Client: The target is a putative beta-lactamase-inhibitor-like, PepSY-like domain-containing protein from Bacteroidota. Where does the minibinder sit?

Target: MKKNILSLLAVASLIFSTSSCNSDDSDSPEVIVEITELPEQSRTFLETNFNGFLVNRVTKDISSIDEYYEIFINNGITIDFNQTGEWTEVDGNGQSIPTGFIDEDIVNYTSMNFPSFPIENIDKKLYGYDVDLTNNTELRFDTSGNYIGLGN

Starting binder: QDQQMYQQLSKAQRKLFEQLTLTQQLLYWKLLQALQQAAKQGDPEQQQLVQKMLAKLEKVAERNAAQRRQRRERKEERKRGRRRRQ

Structure prediction before any mutation:
């Protein structure tokens, strides 16, 4: 009981420290690293889903749990990975992104209901996924790919 | 399971929860469970500690929401002016 609270305090301290450094602010200990430092699953993800794109740089931010690695593609797309190399966000930064890694139910829902506005951003959440379209429409999906609501 | 968790949140809690990152959402959920446990056991010191941590996470959510608005504004500026992020 007390041990559970102490464990939560330790995790919370780490999270509160890292969350203060996850913005455009340059006080984060972000460093440029070689692509070979990425976990194997991150490199496989890039080869599978971004084959034909050039990686401009890779950064590591040990203060960010969910954005530990960030990949900057030459066309402006960014990919965030956690420390174990699982993707957490793919951001088109004003353009559409490849959708091969996205649950097909999500891709089908957006293409059927918003055919003129492809997916620009996808962000993993505990309930599932937040998806932004190129017209700034924000959609929420559960972990099974079912639509659960609009964002704002 | 995740859907059950989300549905148990109040409307205000959902709006806050949606602004958190994945790991922050997990922490928020675990803190809510710890608060319920502390209340059942009649432990006001643990209740106060968990409530303090929840309040900090609410501040994190507000900061994330502000950053998200900033990023959206910069994306709209780029569409108009064709400028890269500074």
């Amino acid at each position: 009981m007390k041990k559970n609270i102490l464990s939560l305090l330790a995790v919370a301290s780490l999270i509160f420290s890292t969350s203060s450094c996850n913005s455009d602010d340059s006080d984060s200990p972000e460093v440029i690293v070689e692509i070979t430092e990425l976990p194997e699953q991150s490199r496989t993800f890039l080869e599978t889903n971004f084959n034909g794109f050039l990686v401009n740089r890779v950064t590591k931010d040990i203060s960010s749990i969910d954005e530990y690695y960030e990949i900057f593609i030459n066309n402006g797309i960014t990919i965030d990975f956690n420390q174990t190399g699982e993707w957490t966000e793919v951001d088109g930064n004003g353009q559409s992104i490849p959708t091969g890694f996205i649950d097909e139910d999500i891709v089908n829902y957006t293409s059927m209901n918003f055919p003129s506005f492809p997916i620009e951003n996808i962000d993993k959440k505990l309930y599932g996924y937040d998806v932004d379209l190129t017209n700034n429409t924000e959609l929420r999906f559960d972990t099974s790919g079912n639509y659960i609501g609009l964002g704002n | 399971q995740d859907q059950q968790m989300y549905q148990q949140l109040s409307k205000a809690q959902r709006k806050l929860f949606e602004q958190l990152t994945l790991t922050q959402q997990l922490l928020y959920w675990k803190l809510l469970q710890a608060l319920q446990q502390a209340a059942k056991q009649g432990d006001p010191e643990q209740q106060q500690l968990v409530q303090k941590m929840l309040a900090k996470l609410e501040k994190v959510a507000e900061r994330n929401a502000a950053q998200r608005r900033q990023r959206r504004e910069r994306k709209e500026e780029r569409k108009r002016g064709r400028r890269r992020r500074q």

Consultant: It covers the target's hydrophobic N-terminal helix, the loops around Asp66 and Leu126, and an acidic strand surface. All structures and binding effects here are computed, not measured.

Client: What about mutating binder Met5, which touches target Leu126, to Ile?

Consultant: Predicted affinity is about the same. Ile also meets target Leu126, so either hydrophobic side chain seems adequate. The starting design stays.

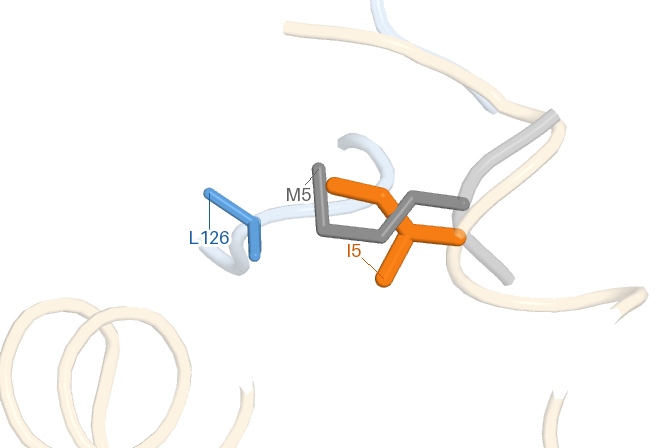
Met5 to Ile by target Leu126, with the old side chain gray, the new orange and target residues blue. Here and below, any dashes link polar atoms that lie close in one sampled model; the discussion ignores those that don't recur across predictions.

Client: And Ala65 to Glu, in helix 4?

Consultant: Ala65 has no lasting target contact, and the predicted effect is neutral. Glu finds no partner either.

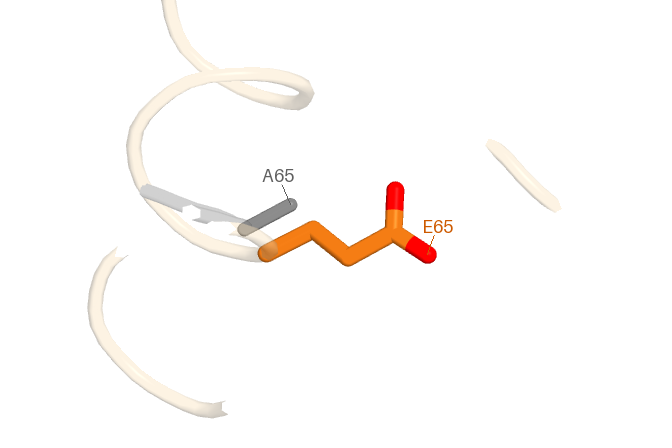
Ala65 to Glu, with no target residue near enough to draw.

Client: Trp29 to Val with Met53 to Leu?

Consultant: Trp29 has no steady partner, while Met53 rests on target Leu9. The pair is predicted to improve binding and becomes the best design so far. Val29 grazes target Leu126, and Leu53 meets target Phe16. Leu may fit the hydrophobic helix better, but neither mutation is isolated.

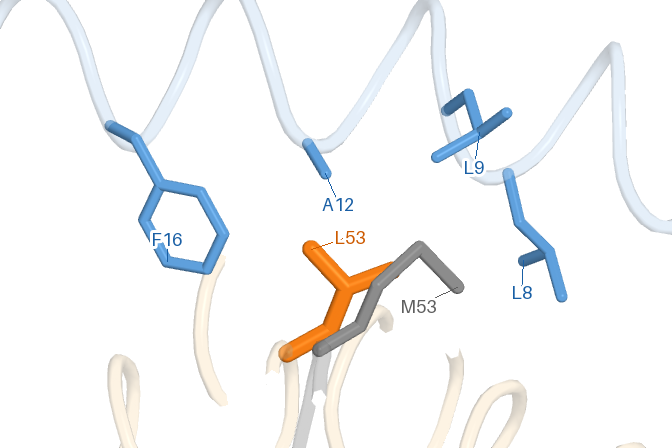
Met53 to Leu among target Leu8, Leu9, Ala12 and Phe16.

Client: Building on that, Phe17 to Leu with Leu26 to Asp?

Consultant: Phe17 lies against target Leu126 and Tyr127, and Leu26 brushes that leucine. The predicted effect is strongly negative, with no reliable pose. Losing the ring, placing a charge beside a hydrophobic patch, or both could be responsible.

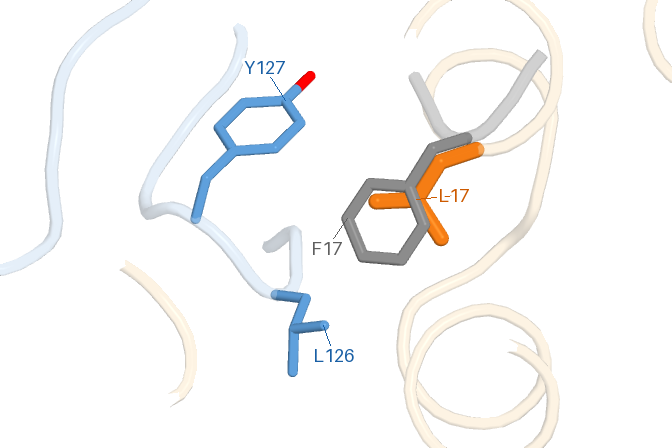
Phe17 to Leu beside target Leu126 and Tyr127.

Client: What does Glu18 to Trp do?

Consultant: Glu18 touches target Tyr127, forms a salt bridge with target Arg140 and has a backbone hydrogen bond to target Lys125. Predicted affinity hardly moves. Trp keeps the packing and backbone bond, suggesting the salt bridge is dispensable.

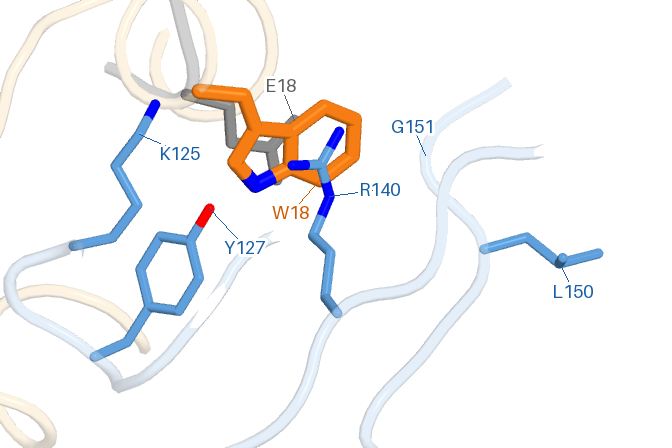
Glu18 to Trp near target Lys125, Tyr127 and Arg140.

Client: Arg68 to Lys with Arg71 to Lys?

Consultant: In helix 4, Arg68 pairs with target Asp132 and Glu138, while Arg71 has no steady partner. This variant is computed to be favorable and is carried forward. Lys68 keeps those salt bridges, and Lys71 adds one to target Asp91. That may explain the gain, though the mutations come together.

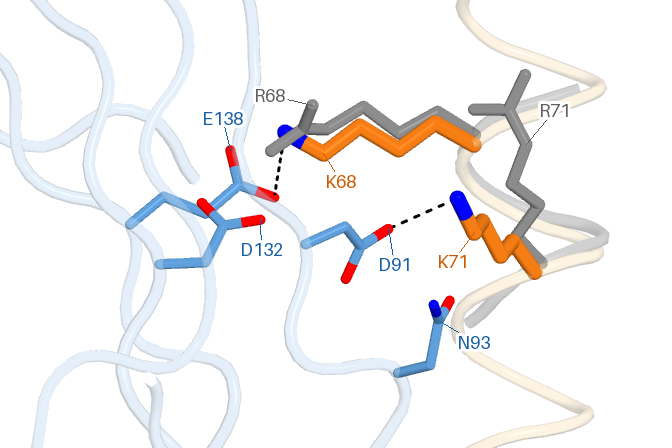
Arg68 to Lys and Arg71 to Lys, with target Asp91, Asn93, Asp132 and Glu138.

Client: Asp2 to Ser with Gln46 to Phe?

Consultant: Asp2 contacts target Leu126, and Gln46 skims target Ile5. Predicted binding is essentially unchanged. Ser2 keeps its contact and Phe46 settles against target Ile5, apparently for little net benefit.

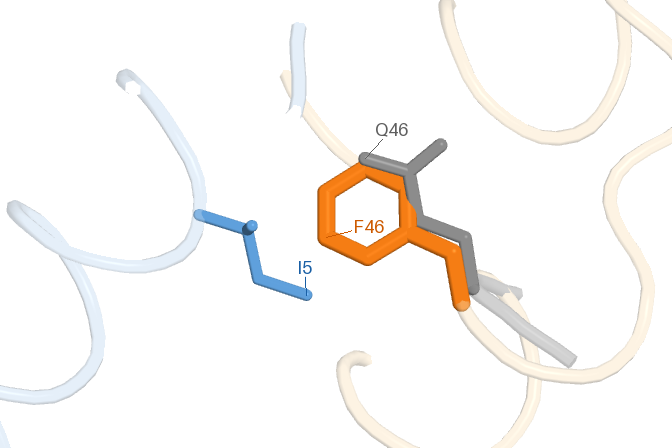
Gln46 to Phe beside target Ile5.

Client: How about Gln3 to Glu with Lys30 to Leu?

Consultant: Gln3 lightly touches target Tyr127, Asp142 and Ile148, and Lys30 leans on target Leu8. The computed effect is neutral. Leu30 preserves that packing, while Glu3 sits near the like charge of target Asp142 without evident net cost.

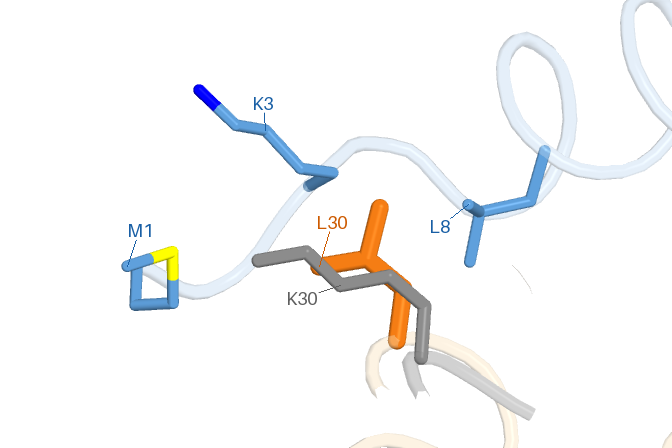
Lys30 to Leu near target Met1, Lys3 and Leu8.

Client: Phe17 to Ala with Arg78 to Lys?

Consultant: Phe17 covers target Leu126 and Tyr127, and Arg78 hydrogen-bonds to the backbone of target Asn93. Predicted affinity is lower. Neither replacement holds a contact. Both variants lacking Phe17 suffer, which suggests the ring matters, although each carries another mutation.

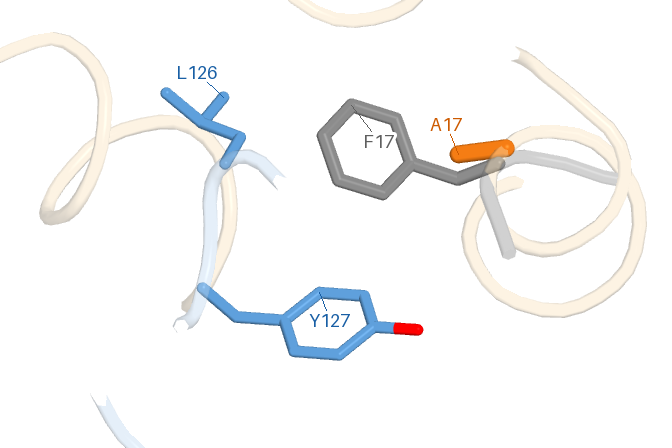
Phe17 to Ala beside target Leu126 and Tyr127.

Client: Lys75 to Tyr with Lys79 to Glu?

Consultant: Both lysines pair with target Glu120. Lys75 also reaches target Asp91, and Lys79 the backbone of target Thr134. The variant is predicted to impair binding. Tyr75 rests on target Asn93 and Gly94, Glu79 holds nothing, and the salt bridges vanish. This acidic surface probably prefers positive partners.

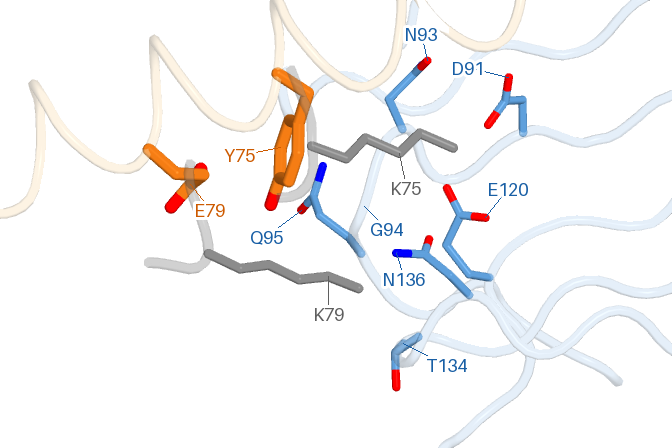
Lys75 to Tyr and Lys79 to Glu, near target Asp91, Asn93, Gly94, Glu120 and Thr134.

Client: What happens with Gln25 to Tyr, in helix 3?

Consultant: Gln25 nestles against target Lys125 and Leu126, hydrogen-bonding to the latter's backbone. Predicted affinity is far lower, and no dependable pose emerges. A bulky ring probably cannot reproduce the amide's fit.

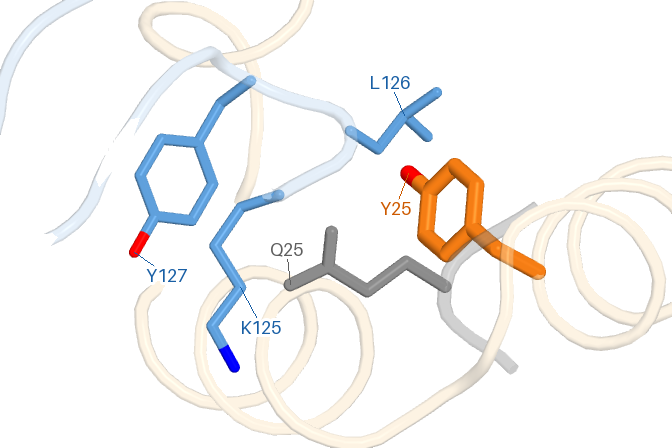
Gln25 to Tyr by target Lys125, Leu126 and Tyr127.

Client: And Tyr6 to His with Gln25 to Lys?

Consultant: Tyr6 touches target Tyr127, on the loop that Gln25 holds. This is computed to be highly unfavorable, again without a trustworthy pose. Losing the glutamine is the likely common cause, though His6 may contribute.

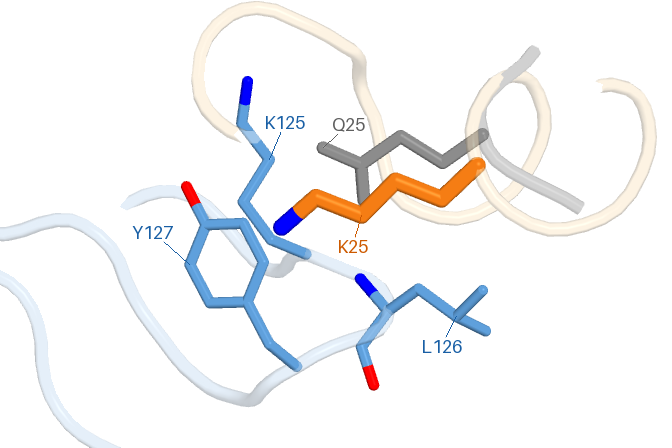
Gln25 to Lys, overlaid on the earlier design's pose, with target Lys125, Leu126 and Tyr127.

Client: Lys68 to Met?

Consultant: Lys68 bridges target Asp132 and Glu138. The predicted effect is negative. Met, similar in size but uncharged, makes no stable contact, so the charge appears to be what counts.

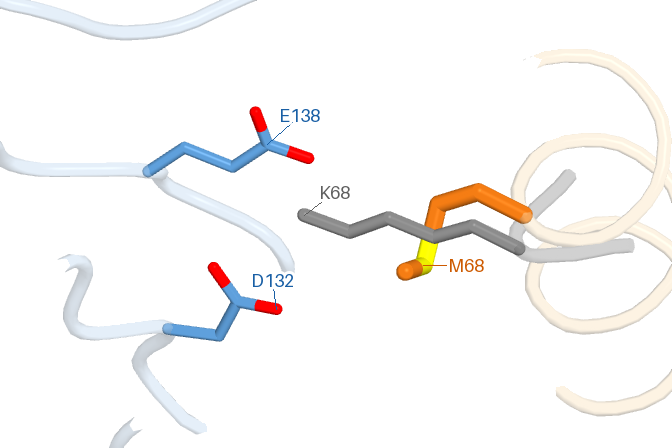
Lys68 to Met near target Asp132 and Glu138.

Client: Thr23 to Ser?

Consultant: Thr23 touches target Ile15 and Ile65 and hydrogen-bonds to target Asp66. Predicted affinity is higher, making this the best design so far. Ser keeps all of that except the contact with target Ile15. The contacts do not explain the gain.

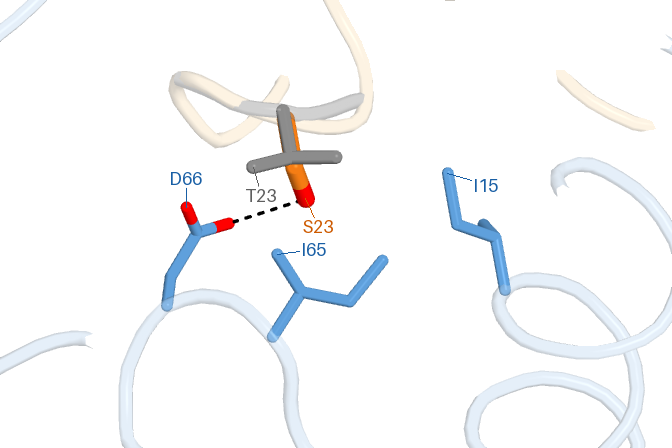
Thr23 to Ser among target Ile15, Ile65 and Asp66.

Client: Glu18 to Ile with Lys56 to Arg?

Consultant: Glu18 still pairs with target Arg140, and Lys56 lies along target Phe16. Predicted binding stays level. Both replacements keep the packing, and Ile18 keeps the backbone bond, so the salt bridge again seems optional.

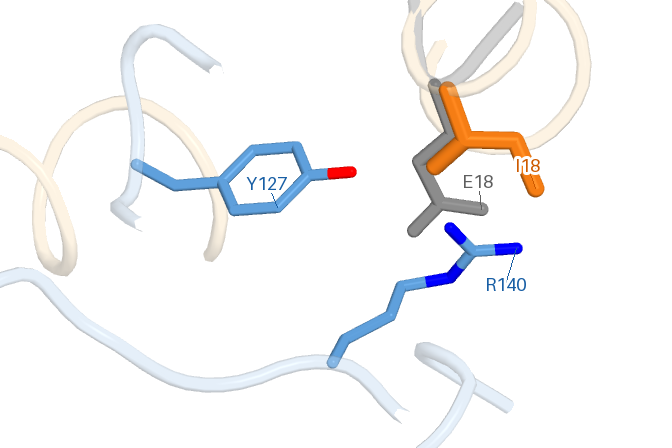
Glu18 to Ile beside target Tyr127 and Arg140.

Client: Leu26 to Phe with Glu76 to Asp?

Consultant: Leu26 contacts target Leu126, and Glu76 hydrogen-bonds to target Asn136. Little change is predicted. Phe26 makes lighter contact and Asp76 retains the bond, so these conservative mutations seem tolerated.

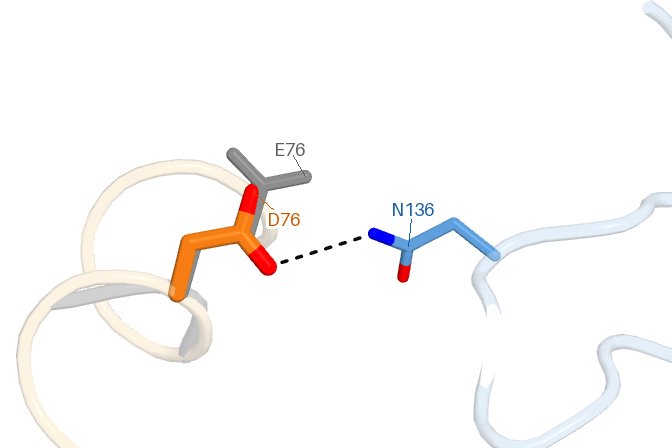
Glu76 to Asp beside target Asn136.

Client: Leu49 to Tyr with Arg78 to Ser?

Consultant: Leu49 sits on target Leu9, while Arg78 now only grazes target Asn93 and Gly94. Computed affinity is similar. Tyr49 keeps the packing and Ser78 has no steady partner, suggesting Arg78 adds little.

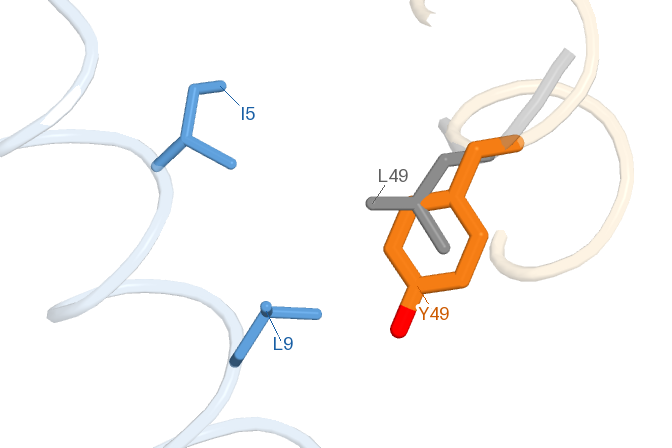
Leu49 to Tyr near target Ile5 and Leu9.

Client: Which design is best overall?

Consultant: The one combining Thr23 to Ser, Trp29 to Val, Met53 to Leu, Arg68 to Lys and Arg71 to Lys. Its interface is confidently modelled, and its predicted binding is far better than the starting design's.

Final binder: QDQQMYQQLSKAQRKLFEQLTLSQQLLYVKLLQALQQAAKQGDPEQQQLVQKLLAKLEKVAERNAAQKRQKRERKEERKRGRRRRQ

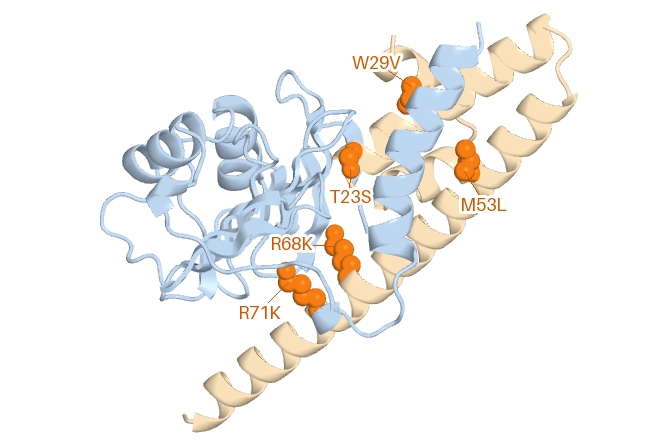
The final complex, target pale blue and binder pale orange, with mutated side chains as orange spheres.

Client: So what does this target want from a binder?

Consultant: At the target's Lys125 to Tyr127 loop, the predictions favor binder Gln25, whose amide reaches the backbone, probably supported by aromatic Phe17 and a hydrophobic residue at 26. Facing target Asp91, Glu120, Asp132 and Glu138, they favor positive side chains, with lysines at binder positions 68, 71, 75 and 79. They also prefer the small hydroxyl side chain of binder Ser23 by target Asp66, and binder Leu53 against target Phe16, introduced together with binder Val29.

Binder position 18 accepts quite different side chains, and added aromatics at 46 or 49 bring no evident gain. The predictions argue against replacing Gln25, shrinking Phe17 (especially alongside Asp at 26), and removing or reversing positive charge opposite the acidic surface.